The target is bacterial Ferredoxin III.

Target sequence: MEQIVSYRKNGTPFTPLYIAGVNHEKCIGCGRCFKVCGEEVFTLVERATLGLEDDDYEDEGAMVMKVKDDGNCIGCSACKRVCPKGAVTHAV

Starting binder: SSEDEAADIIKDIMKELRDKTKQAKEARGGKLSQEEIDKLIEEGAKLLEKNGLEDWVPDEMPSGFRILIIKYQ

All structures and binding changes here were computed by a model, not measured.

The first candidate changed binder helix 1 with E3→Y and D4→E. E3 had rested on target V82, and D4 had formed salt bridges with target R32 and K35. Predicted affinity was about the same, so the starting design remained the running best. Y3 spread across target R32, V82, C83 and P84, and E4 kept both bridges, but packing lost elsewhere may have offset the gain.

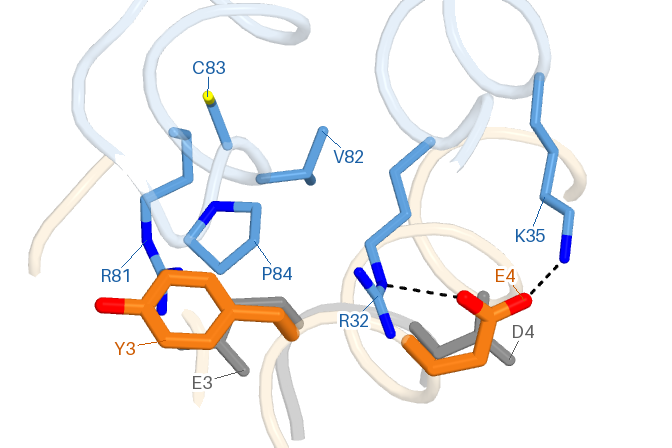
E3→Y and D4→E near target R32, K35 and V82, with old side chains gray, new ones orange and target residues blue. These views use one predicted model apiece and draw its polar contacts as dashes; the description keeps to bonds found in a majority of the models.

Next came D55→L, in the loop before helix 3, and R66→E, within that helix. D55 had held target R81 through a salt bridge and a backbone hydrogen bond, while R66 lay against target Y7. Predicted affinity was far lower. The model found no reliable pose, though losing an acid beside an arginine is one plausible cost.

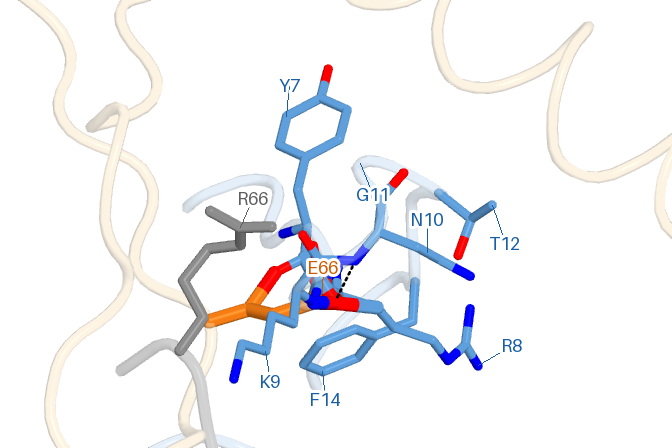
R66→E near target Y7, R8 and K9.

D59→E and M61→E both fell in helix 3, where D59 had paired with target R8 and touched target F14, and M61 had met target C76. This gave a much lower predicted affinity and an uncertain pose. The longer acid may have fitted poorly, or a charge at 61 may have been costly to bury.

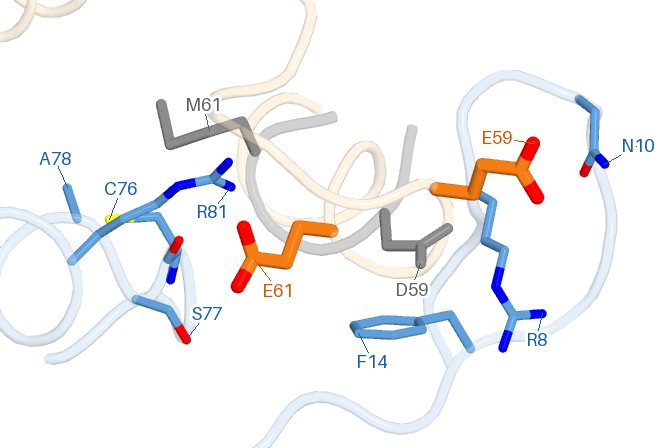
M61→E and D59→E, laid onto the earlier pose, near target R8, F14 and C76.

D8→S altered a helix 1 aspartate that bridged to target K35, and E60→I a helix 3 glutamate lying against target F14, C76 and S77. Predicted affinity fell sharply. With no dependable pose, one can only suspect that position 60 preferred a polar side chain.

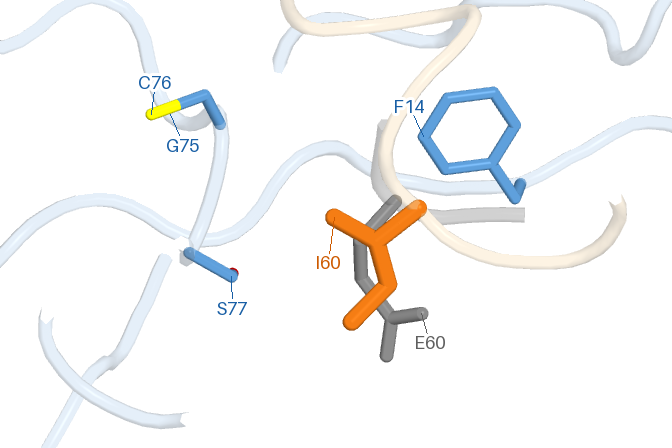
E60→I beside target F14, C76 and S77.

Another candidate combined D4→I, D8→N and S63→D. Between them the aspartates had engaged target R32 and K35, while S63, in helix 3, hydrogen-bonded to target S6 and touched target F14. The result was a far lower predicted affinity. The binder could not be placed confidently, perhaps because two polar patches were disturbed at once.

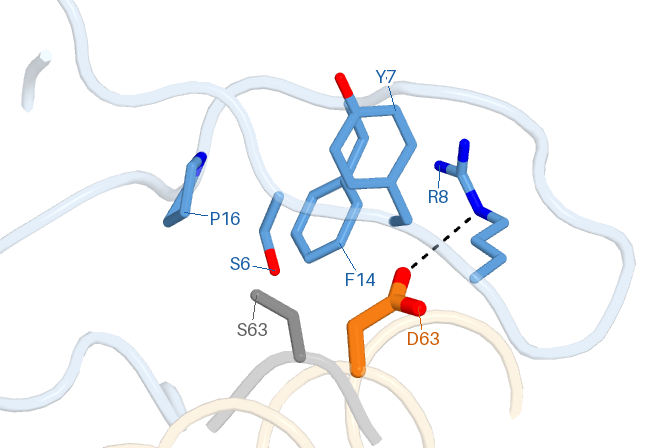
S63→D near target S6, R8 and F14.

A7→E was paired with D59→E. A7, in helix 1, had only grazed target R32, K35, V36 and V82, and D59 had bridged to target R8. Predicted affinity was again much lower, with the pose unresolved. Glutamate may have crowded the target valines, although D59→E could equally have been responsible.

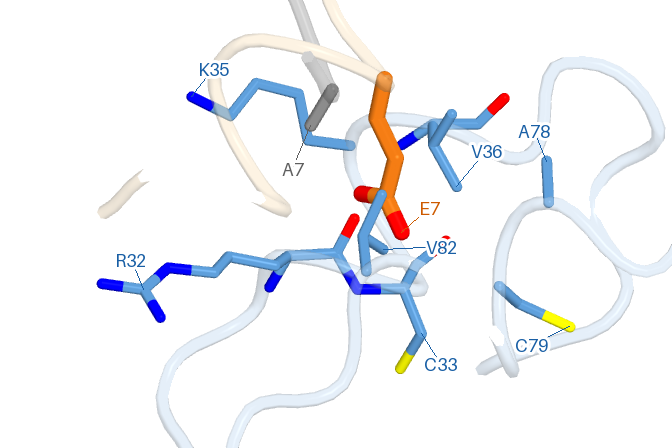
A7→E, laid onto the earlier pose, among target R32, K35, V36 and V82.

D4→I and K71→Q neutralized residues at opposite ends of the chain: D4 had paired with target R32 and K35, and K71, in helix 3, with target E39. Predicted affinity came out lower. No trustworthy pose emerged, but weaker charge pairing is a reasonable guess.

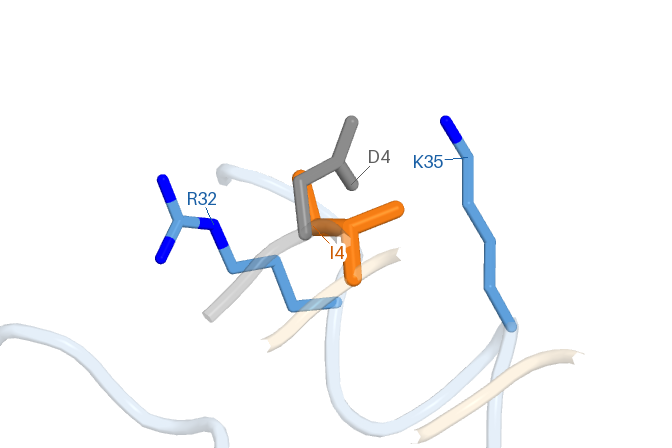
D4→I beside target R32 and K35.

D8→Q replaced a partner of target K35, while G64→F put a ring where helix 3 had just brushed target I74 and C76. A large drop in predicted affinity followed. The pose was uncertain, though phenylalanine may have been too bulky for so close an approach.

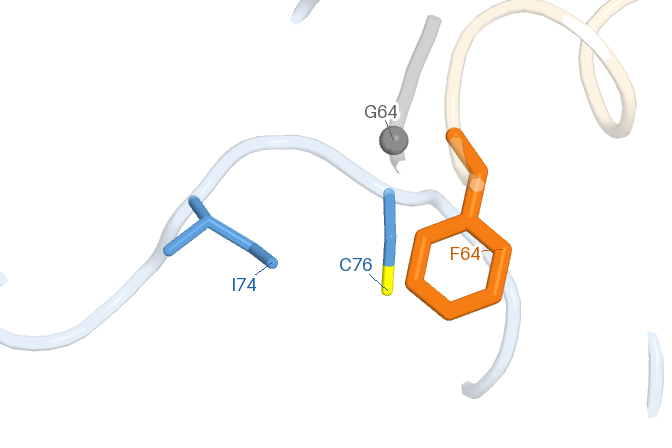
G64→F next to target I74 and C76.

With E3→F and R66→Q, the side chains touching target V82 and Y7, respectively, were exchanged. Predicted affinity was far lower, and no convincing pose was found. Since position 3 had accepted tyrosine, suspicion fell more on the loss of R66.

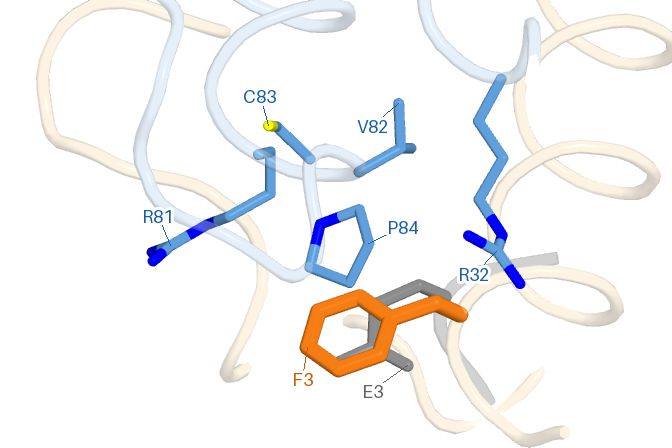
E3→F near target R32, V82 and P84.

E3→W, D59→Y and K71→Y introduced aromatics where the binder had touched target V82 and formed salt bridges with target R8 and E39. Together they gave a much lower predicted affinity. No pose could be trusted; the rings presumably could not replace the charge pairs.

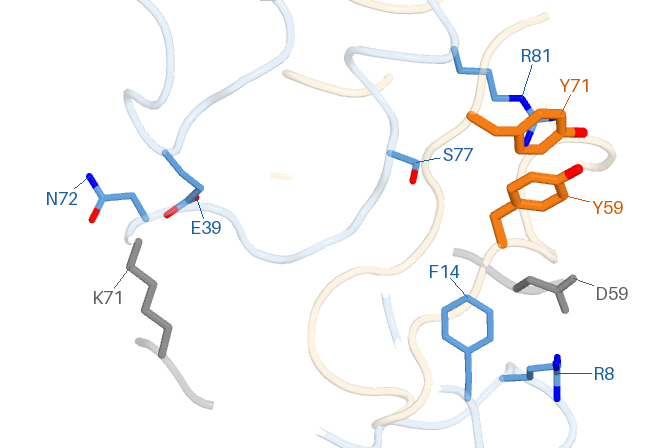
K71→Y and D59→Y, laid onto the earlier pose, near target R8, F14, E39 and N72.

R18→K, in helix 1, came with R66→M. R18 had paired with target E39, and R66 had leaned on target Y7. Predicted affinity dropped steeply, leaving no reliable pose. Every replacement of R66 had accompanied a large loss, suggesting that this arginine mattered, though it was never changed alone.

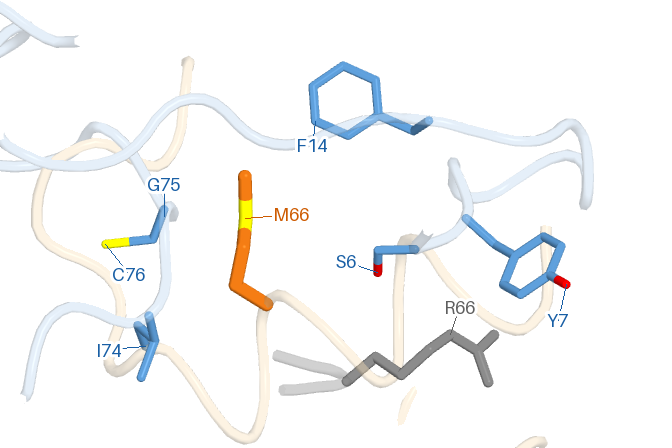
R66→M, laid onto the earlier pose, near target S6, Y7 and F14.

M14→L and P62→I followed. M14, in helix 1, had skimmed target I74, and P62, in helix 3, had sat against target K9. Predicted affinity was higher, and this became the running best. L14 lightly touched target V36 and I74, I62 kept the contact with target K9, and binder E3 gained a salt bridge to target R81. Replacing proline may have steadied the helix, but the two changes were not separated.

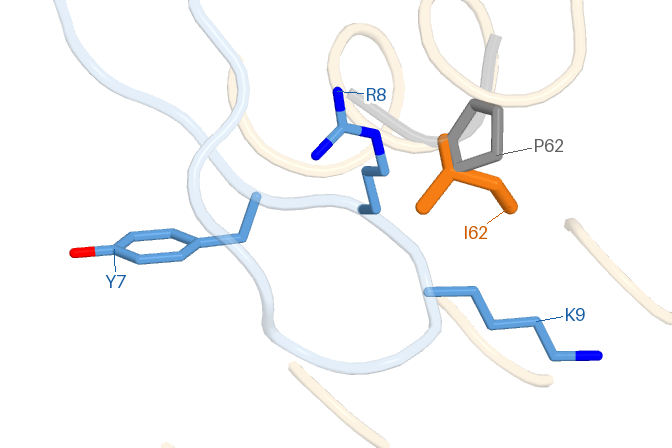
P62→I beside target Y7, R8 and K9.

On that background came D4→E and R18→K. D4 had bridged to target R32 and K35, while R18 held target E39 and the backbone of target G38. Predicted affinity was lower than for the running best. E4 bridged only to target R32 and K18 only to target E39, so the lost polar contacts may have contributed.

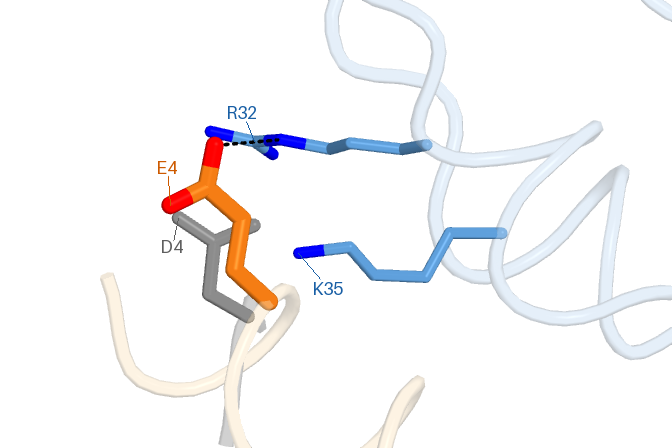
D4→E beside target R32 and K35.

R18→K was then combined with D8→F and W56→D. R18 had engaged target G38 and E39, D8 had paired with target K35, and the loop residue W56 had covered target A78, R81 and V82. Predicted affinity rose, and all three changes were carried forward. K18 kept the salt bridge, while neither F8 nor D56 made a consistent contact, so their own contacts did not explain the gain. Binder E3 and A7 now reached target V82, hinting that removing tryptophan let helix 1 settle differently.

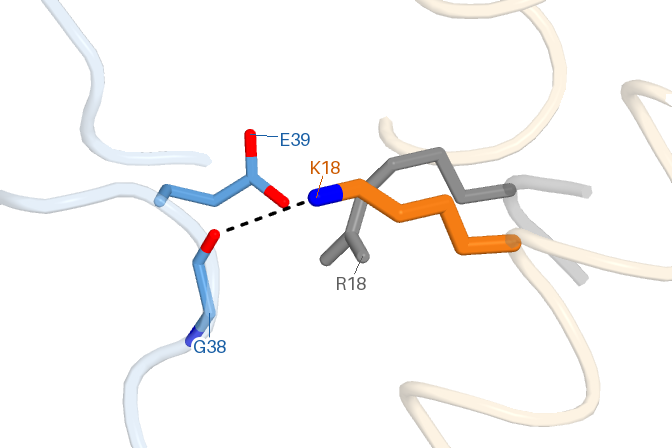
R18→K near target G38 and E39.

M61→Q and G64→A returned to helix 3, where M61 by now rested on target A78 and G64 scarcely reached target I74 and C76. A higher predicted affinity made this the running best. Q61 hydrogen-bonded to the backbone of target C76, and A64 nestled against the same residue. A neutral amide and a helix-favoring methyl group probably suited a site where glutamate and phenylalanine had each accompanied losses.

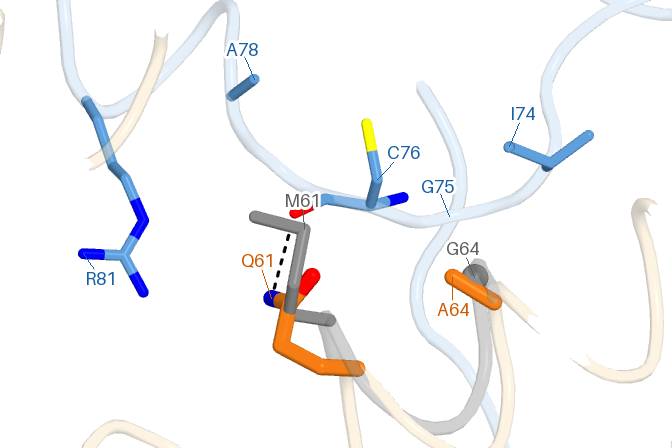
M61→Q and G64→A near target I74, C76 and A78.

E3→D and D4→E altered the lengths of the acids paired with target R81 and R32, respectively. Predicted affinity hardly moved, and the running best stood. D3 touched target R81 without a salt bridge, while E4 kept its bridge and reached target V82, so added packing may have balanced the loss.

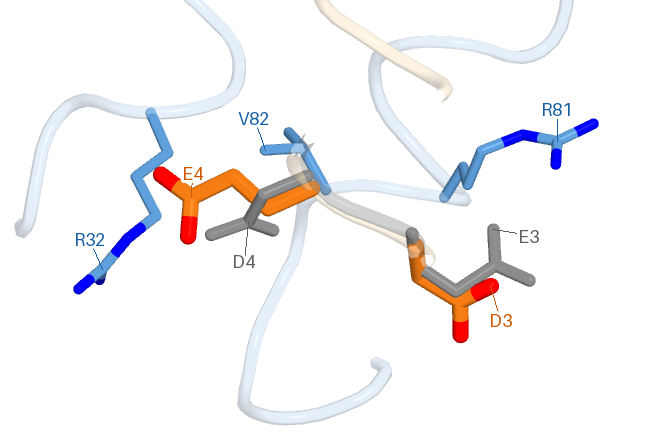
D4→E and E3→D near target R32, R81 and V82.

K11→A and Y72→R were tried together. K11, in helix 1, had hydrogen-bonded to the backbone of target K35 and touched target V36; Y72, in helix 3, had lain against target E39 and hydrogen-bonded to it. This pair lowered predicted affinity. A11 retained only the packing, and the salt bridge from R72 to target E39 apparently did not repay what was lost.

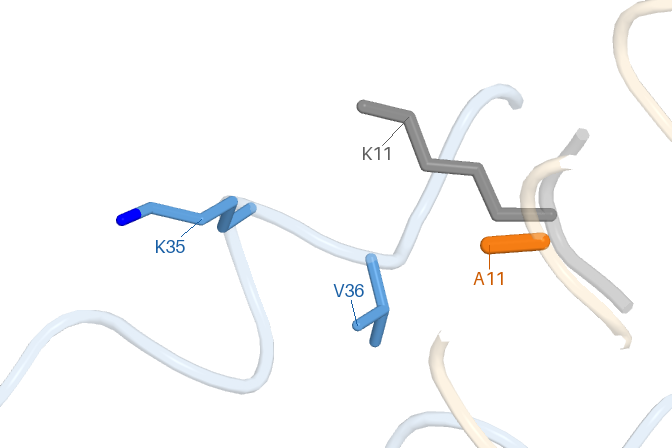
K11→A beside target K35 and V36.

E60→L, L68→A and K71→G all lay in helix 3. E60 had hydrogen-bonded to target S77, L68 had pressed on target I74, and K71 had held target E39 and the backbone of target N72. Predicted affinity was far lower. L60 touched target C76, but A68 and G71 made no lasting contact, and binder Q61 lost its hydrogen bond. Losing both packing and polar anchors probably loosened the helix's hold.

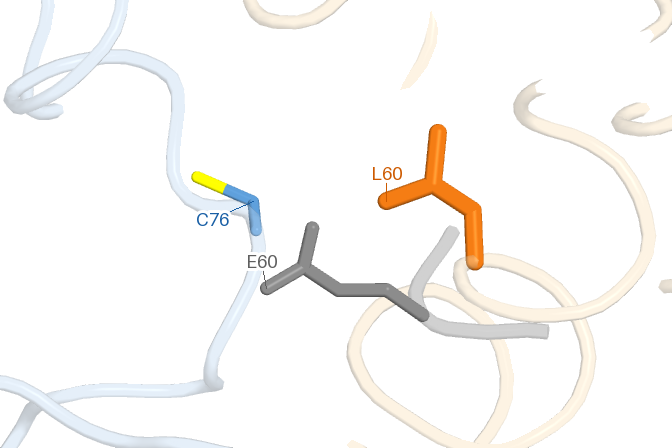
E60→L near target C76, with the old binder laid onto the new pose.

The best design overall carried D8→F, M14→L, R18→K, W56→D, M61→Q, P62→I and G64→A, and its predicted affinity was far higher than that of the start. In its confidently modelled interface, F8 lay against target K35, V36 and V82, and D56 paired with target R81, although neither had made steady contact when introduced.

Final binder: SSEDEAAFIIKDILKELKDKTKQAKEARGGKLSQEEIDKLIEEGAKLLEKNGLEDDVPDEQISAFRILIIKYQ

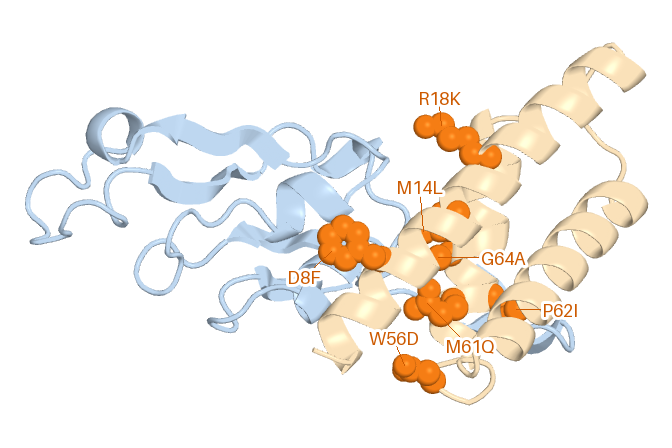
The final complex, with the target pale blue, the binder pale orange and side chains that differ from the start as orange spheres.

For this target, the predictions favored a nonpolar center ringed by complementary charges. Binder L14, A64, I67 and L68 covered the patch around target I74 and C76, with small side chains at 7 and 64 where the helices came close. Acids at binder 3, 4, 42, 56 and 59 met the target's basic R81, R32, K9 and R8, while binder K18, K71 and Y72 surrounded target E39. Hydrogen bonds from binder K11, E60, Q61, S63 and R66, several to the target backbone, completed the fit.

The predictions disfavored a large ring at binder 64, new acids at 7, 61 or 63, hydrophobic residues at 4 or 60, and replacement of D59, R66 or K71. Because every candidate combined changes, each of these preferences is an inference. Nor did every starting contact need preserving: the D8 salt bridge and the W56 packing were both given up as predicted affinity rose.